The target was D-aminoacyl-tRNA deacylase.

Target sequence: MRAVVQRVSCASLTVEGHSGAQIGPGLTVLLAIAPGDGSRDIDWMVRKLLGLRIFEDDSGKMNASVVDIRGALLIVSQFTLYGDTSRGNRPGFSASAPYETAHEIYNQFVDRLRSSSPLVVQTGVFGRDMQVSLTNDGPVTMILDTP

Starting antibody Fv: VH: QVQLQESGAELVRPGASVKLSCKASGYSSDYFLINWVKQRPGQGLEWIGNISFWFPLGNYNQKFKDKATLTVDKSSNTAYIQLSSPTSEDSAVYYCTRYYEQNAYWGQGTTLTVSA VL: DIQLTQSPALMSASPGEKVTMTCSASSSVEQLYWYQQKPRSSPKPWIYLRHKRGSGVPARFSGSGSGTSYSLTISSMEAEDAATYYCQQGSSPEWTFGGGTKLELK

This is the structural model for those sequences.
Amino acid sequence: MRAVVQRVSCASLTVEGHSGAQIGPGLTVLLAIAPGDGSRDIDWMVRKLLGLRIFEDDSGKMNASVVDIRGALLIVSQFTLYGDTSRGNRPGFSASAPYETAHEIYNQFVDRLRSSSPLVVQTGVFGRDMQVSLTNDGPVTMILDTP
Amino acid sequence: QVQLQESGAELVRPGASVKLSCKASGYSSDYFLINWVKQRPGQGLEWIGNISFWFPLGNYNQKFKDKATLTVDKSSNTAYIQLSSPTSEDSAVYYCTRYYEQNAYWGQGTTLTVSA
Amino acid sequence: DIQLTQSPALMSASPGEKVTMTCSASSSVEQLYWYQQKPRSSPKPWIYLRHKRGSGVPARFSGSGSGTSYSLTISSMEAEDAATYYCQQGSSPEWTFGGGTKLELK
Repeated sequence: MRAVVQRVSCASLTVEGHSGAQIGPGLTVLLAIAPGDGSRDIDWMVRKLLGLRIFEDDSGKMNASVVDIRGALLIVSQFTLYGDTSRGNRPGFSASAPYETAHEIYNQFVDRLRSSSPLVVQTGVFGRDMQVSLTNDGPVTMILDTP
Repeated sequence: QVQLQESGAELVRPGASVKLSCKASGYSSDYFLINWVKQRPGQGLEWIGNISFWFPLGNYNQKFKDKATLTVDKSSNTAYIQLSSPTSEDSAVYYCTRYYEQNAYWGQGTTLTVSA
Repeated sequence: DIQLTQSPALMSASPGEKVTMTCSASSSVEQLYWYQQKPRSSPKPWIYLRHKRGSGVPARFSGSGSGTSYSLTISSMEAEDAATYYCQQGSSPEWTFGGGTKLELK
């Protein structure tokens, strides 16, 4: 399971031209599901996202989590994080899970994230064309891969 | 196995503060919430709010913001709901519940009766 | 708050009849759940995430829908299915329950 995590002051999402999710300060998470991802990978990623200390504390050091700042999370399915261009400019996506498997694991991930903290969790719509707008606050961007 | 054990039935007089408990046992992840739900006799389910054992955060239904106070004791794995200034409108069954791995676990419910 | 409206509030069915009840949301939800509750019992998880049956839930039960419109269907009514059914949304930090549909055996 792979995530690109951005610290944001705000983010919003539209789905095929219709208004969707919006968050203030928090994390925008682009998430890709790999073949064989399961409950262990979900738990690791949820724990990592909630505990990741990339927000500034009172001394200006990155020592606070999204929970510490009472932030929000925007979760967006993004299978293209497994895009492979090692053999040319047209990406291959064989490292990403098939659509139905990815959809199922994505839904389990969102459910687990929502049941793991009282924070606002907003999402896009899996498999749809989406437009994501964000203000990366920093900038701060992290790439997370489950072991 | 995950279990939620609620305190026994309570009979209180109007205005006497009351505190109900919900003890969580069994395996669990480090991060989870206890949700509280009210059901008056013959009525539907009302969500009161939730509280985390690991974060000093919770959410309240606006209707219950001035009625209910949710707290936790991590050392005993017990969640509490305190009802201020109870009236007959507060006579109900109070459930605690949590989700884990696509399952909902519910306590048996605590019946609160506020005598007229 | 996301409001959930269940219809009908009360219905009856004979054994073998197909039963369908609805849950309408005031805005789009993706985390929708169904509960079965019998008298003097706590609510039982019945349908998860719009369509997945809970543990021990008979195959005659199915959930469907998306966005703002959801349904619970019993393909063939049985006497034990007489209960009150609630929908619940978990797509916001505030949970909301529908008002319930009471299903009686005719």

All structures and outcomes here came from computational prediction, and none was verified by experiment.

The first step, H:L57F/H:E101D, was predicted to improve binding greatly. (H: and L: mark the heavy and light chains, each numbered sequentially; target residues have no prefix.) In CDR-H2, H:L57 had rested against V67, R70 and P118. The larger phenylalanine kept these contacts and reached L119, while H:S52 and H:F55 gained contact with P118. In CDR-H3, H:E101 had lain near the like-charged D43, whereas the shorter aspartate only grazed S39 and R112. Fuller hydrophobic packing and reduced repulsion may both have helped. This design became the template, the best so far and the basis for further swaps.

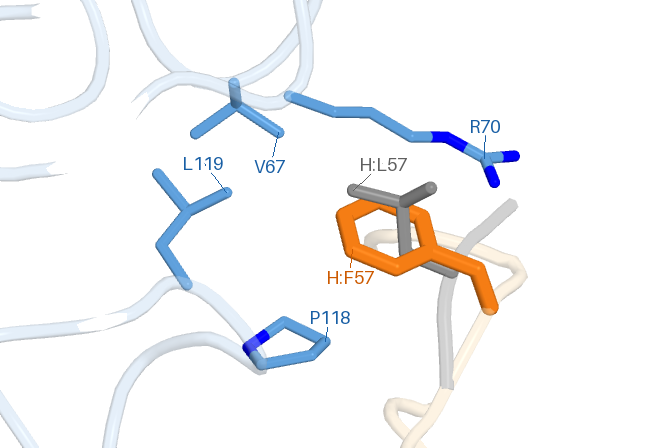
H:L57F beside V67, R70, P118 and L119, with the old side chain in gray, the new one in orange and target residues in blue. Dashes in these pictures mark polar contacts in a single prediction; some don't hold up in repeat predictions, and the text doesn't count them.

H:L33Y/L:P93R was predicted to impair binding severely. H:L33 in CDR-H1 had fitted against S115, S117 and P118, and L:P93 in CDR-L3 against V120. The variant could not be placed reliably on the target, so its contacts were unknown. Tyrosine may have been too bulky, or arginine a poor partner for a nonpolar valine. Neither swap was kept.

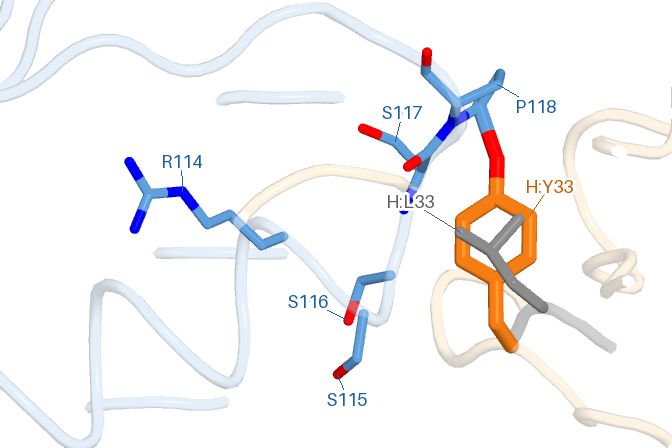
H:L33Y with target residues R114 through P118.

A large loss of binding was predicted for H:F57S/L:S91N, and the template stood. No dependable model of the complex emerged. Serine was probably too small and polar to cover the patch from V67 to L119 as H:F57 had, although the swap at L:S91, a CDR-L3 residue just brushing R114, could also have contributed.

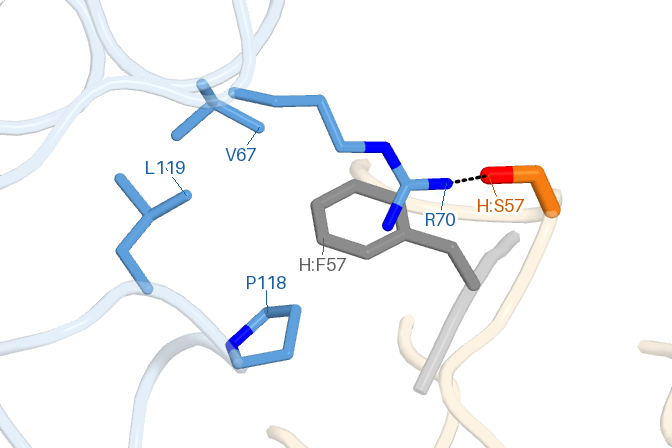
H:F57S with V67, R70, P118 and L119.

The next step, H:Y31H/L:E30R, was predicted to impair binding sharply and was discarded. H:Y31 in CDR-H1 had leaned on L50 and S116, while L:E30 in CDR-L1 had skimmed H103 and G124 through F126. With the variant's position uncertain, any explanation was tentative: histidine offered less nonpolar surface, and arginine reversed a charge in the neighborhood of R114.

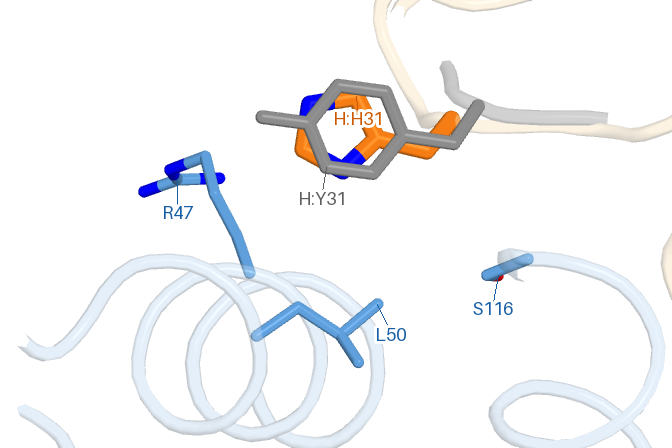
H:Y31H with R47, L50 and S116.

With H:F55S/L:E30F, predicted binding was heavily impaired, and the template was retained. The ring of H:F55 in CDR-H2 had covered V67, S117 and P118, a surface that serine could hardly match. The other swap replaced an acid with a bulky hydrophobe. Either might have been responsible, as no credible bound arrangement was found.

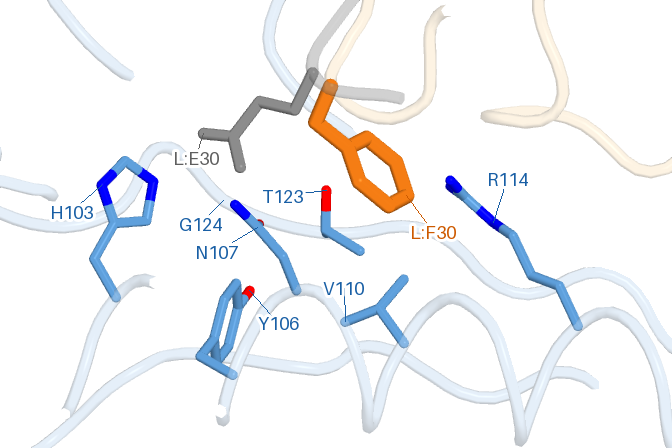
L:E30F, laid onto the earlier design's pose, with target residues including H103, N107, R114 and T123.

H:Y31L/L:S92G was predicted to leave binding essentially unchanged and was not adopted. Leucine at H:31 kept the contact with S116 and met R47 instead of L50. L:S92 in CDR-L3 had touched R114 and hydrogen-bonded to the L119 backbone, but glycine made no lasting contact. H:Q102 also lost Q108. Apparently neither the tyrosine ring nor the serine's hydrogen bond was indispensable.

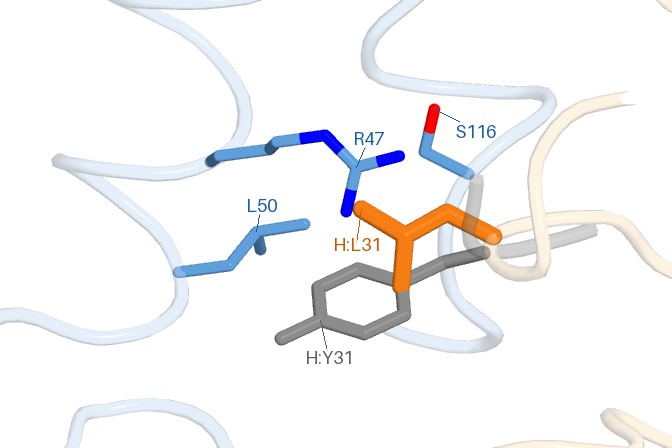
H:Y31L with R47, L50 and S116.

H:F57E/L:S92W was predicted to impair binding greatly, yielded no reliable complex and was dropped. Glutamate put a charge where H:F57 had covered largely nonpolar groups, even if R70 offered a possible partner. Tryptophan may also have crowded the space that L:S92 had occupied between R114 and L119.

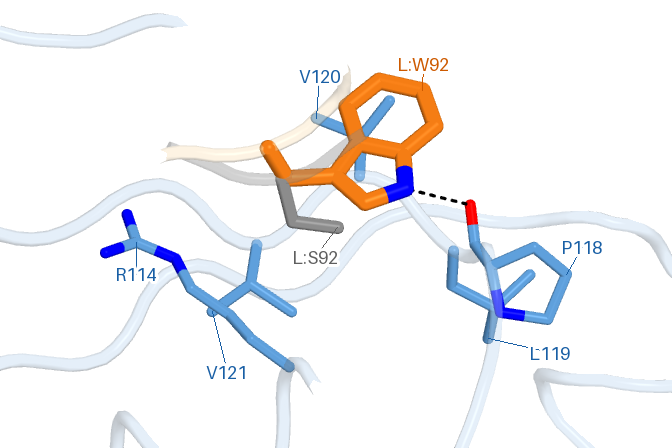
L:S92W with R114 and P118 through V121.

Little change in binding was predicted for H:S29R/H:F55Y, so the template stayed. Tyrosine at H:55 preserved the contacts with V67, S117 and P118, suggesting room for a hydroxyl on the ring. In CDR-H1, the backbone hydrogen bond from H:S29 to R47 disappeared, and arginine found no stable partner. Elsewhere, the H:P56 backbone bonded to R70 and H:Y100 met S115 and S116, while H:Y31 lost L50 and H:Q102 lost Q108. These gains and losses may have cancelled.

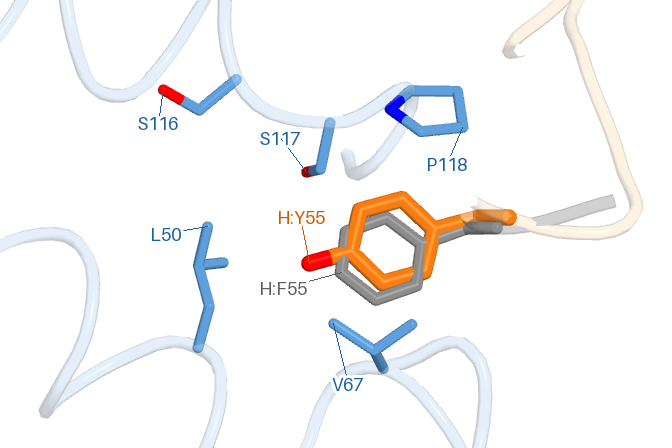
H:F55Y with L50, V67, S116, S117 and P118.

The step H:F57R/H:D101P brought a steep predicted impairment of binding and was set aside. The variant's placement was too uncertain to show contacts. Arginine would have exchanged the ring of H:F57 for a positive charge beside R70. H:D101 had hardly engaged the target, but proline there could have distorted CDR-H3.

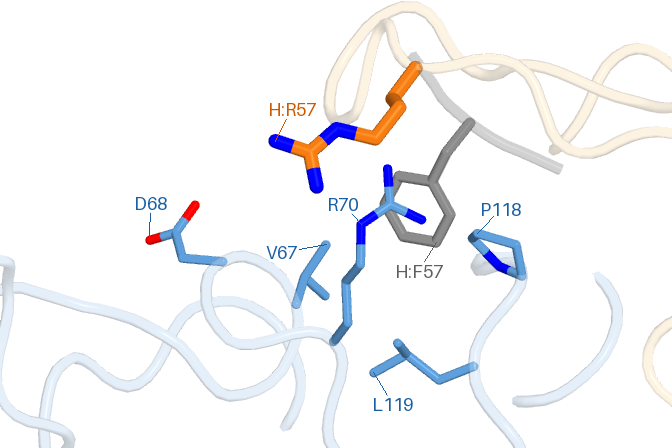
H:F57R with V67, D68, R70, P118 and L119.

L:E30D/L:Q31Y was predicted to improve binding. Where glutamate at L:30 had made only glancing contacts, aspartate formed a salt bridge with R114 and a hydrogen bond to T123. L:Q31 had touched V110; tyrosine kept that contact and both lay against N107 and hydrogen-bonded to it. H:Y31 also gained contact with R47. The short acid seemed well placed between helix and strand, and the tyrosine suited a helix face with both polar and nonpolar groups. Both CDR-L1 swaps entered the new template, their separate contributions unresolved.

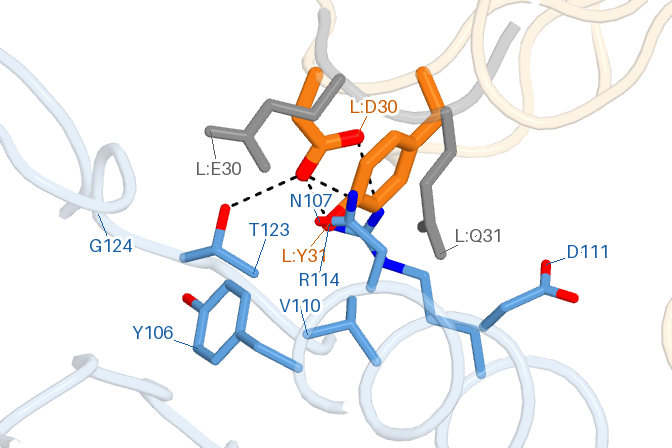
L:Q31Y and L:E30D with target residues including N107, V110, R114 and T123.

H:P56D/H:F57V was predicted to impair binding and was not carried forward. Valine at H:57 retained P118 but gave up V67, R70 and L119. H:P56 had grazed R70, yet aspartate there made no persistent contact despite its complementary charge. R70 instead hydrogen-bonded to H:N59 and the H:G58 backbone, and H:Y100 met R112. These gains apparently did not offset the losses, which included H:S52 with P118, H:Q102 with Q108, and the salt bridge from L:K52 to E104.

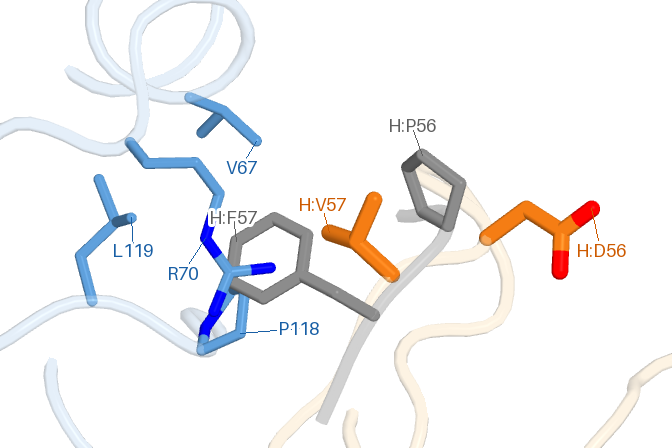
H:F57V and H:P56D with V67, R70, P118 and L119.

For L:G90N/L:P93A, predicted binding stayed about level, and the template was kept. Asparagine at L:90 remained at the fringe of R114, as glycine had been, and alanine at L:93 still contacted V120. L:L49 gained N107, while the L:S91 backbone lost its hydrogen bond to R114. A small nonpolar side chain thus seemed sufficient opposite V120.

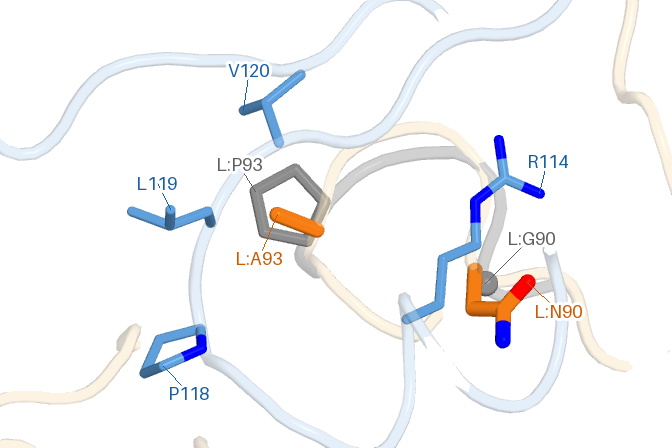
L:P93A and L:G90N with R114, P118, L119 and V120.

Binding was predicted to be impaired by H:S29Y/H:N50I, and both swaps were left behind. Tyrosine at H:29 lost the serine's faint contact with R47, while isoleucine at H:50 in CDR-H2 sat more firmly against P118 than asparagine had. H:L33 gained S116, H:Y100 gained R112 and S115, and H:Q102 lost Q108. The contacts did not readily explain the decline.

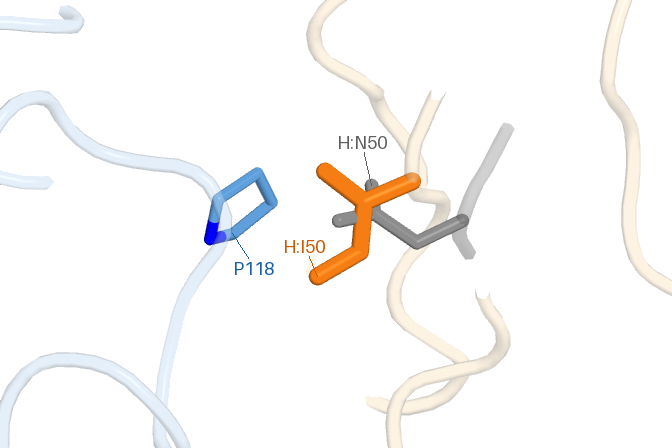
H:N50I with P118.

H:F57Y/L:D30E was predicted to impair binding, leaving the template as it was. Tyrosine kept all the contacts of H:F57 and added a hydrogen bond to the V67 backbone. Glutamate at L:30 kept the hydrogen bond to T123 but lost the salt bridge with R114. That loss was the more evident explanation, although a cost for burying the tyrosine hydroxyl could not be excluded.

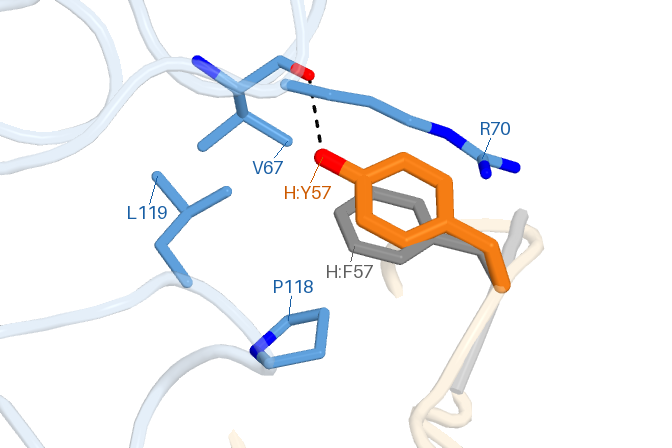
H:F57Y with V67, R70, P118 and L119.

The best design overall carried H:L57F/H:E101D/L:E30D/L:Q31Y. It was predicted to bind far better than the starting antibody, with a confidently modelled interface.

Final antibody Fv: VH: QVQLQESGAELVRPGASVKLSCKASGYSSDYFLINWVKQRPGQGLEWIGNISFWFPFGNYNQKFKDKATLTVDKSSNTAYIQLSSPTSEDSAVYYCTRYYDQNAYWGQGTTLTVSA VL: DIQLTQSPALMSASPGEKVTMTCSASSSVDYLYWYQQKPRSSPKPWIYLRHKRGSGVPARFSGSGSGTSYSLTISSMEAEDAATYYCQQGSSPEWTFGGGTKLELK

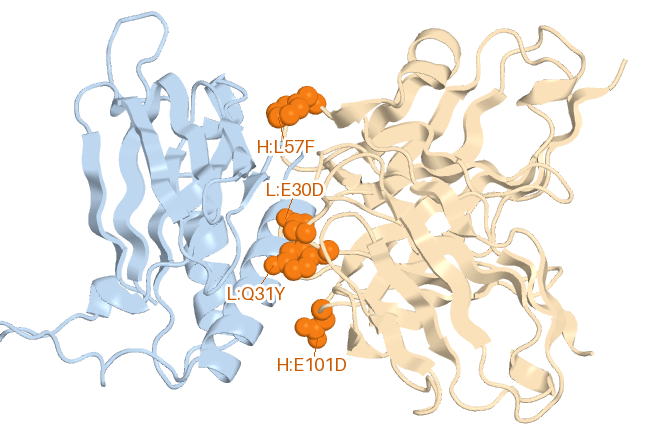
The whole final complex, with the target in pale blue, the binder in pale orange and the side chains that differ from the start as orange spheres.

Taken together, the predictions favored nonpolar cover for V67 and the target loop around P118, with phenylalanine at H:57, an aromatic ring at H:55 and leucine at H:33. Tyrosine or leucine served at H:31, and proline or alanine at L:93. Along the helix bearing N107 and R114, they favored precisely placed polar groups: aspartate at L:30 for R114 and T123, and tyrosine at L:31 for N107 and V110. The final model also retained salt bridges from H:D30 to R47 and L:K52 to E104, and hydrogen bonds from L:Y33 to D111 and H:N59 to the P118 backbone. At H:101, the shorter acid that stayed clear of D43 belonged to the better designs.

Because every step paired two swaps, the preferences at single positions remained inferences. With that caution, the predictions argued against small or charged residues at H:57, serine at H:55, a positive or bulky residue at L:30, and large side chains at H:33, L:92 or L:93.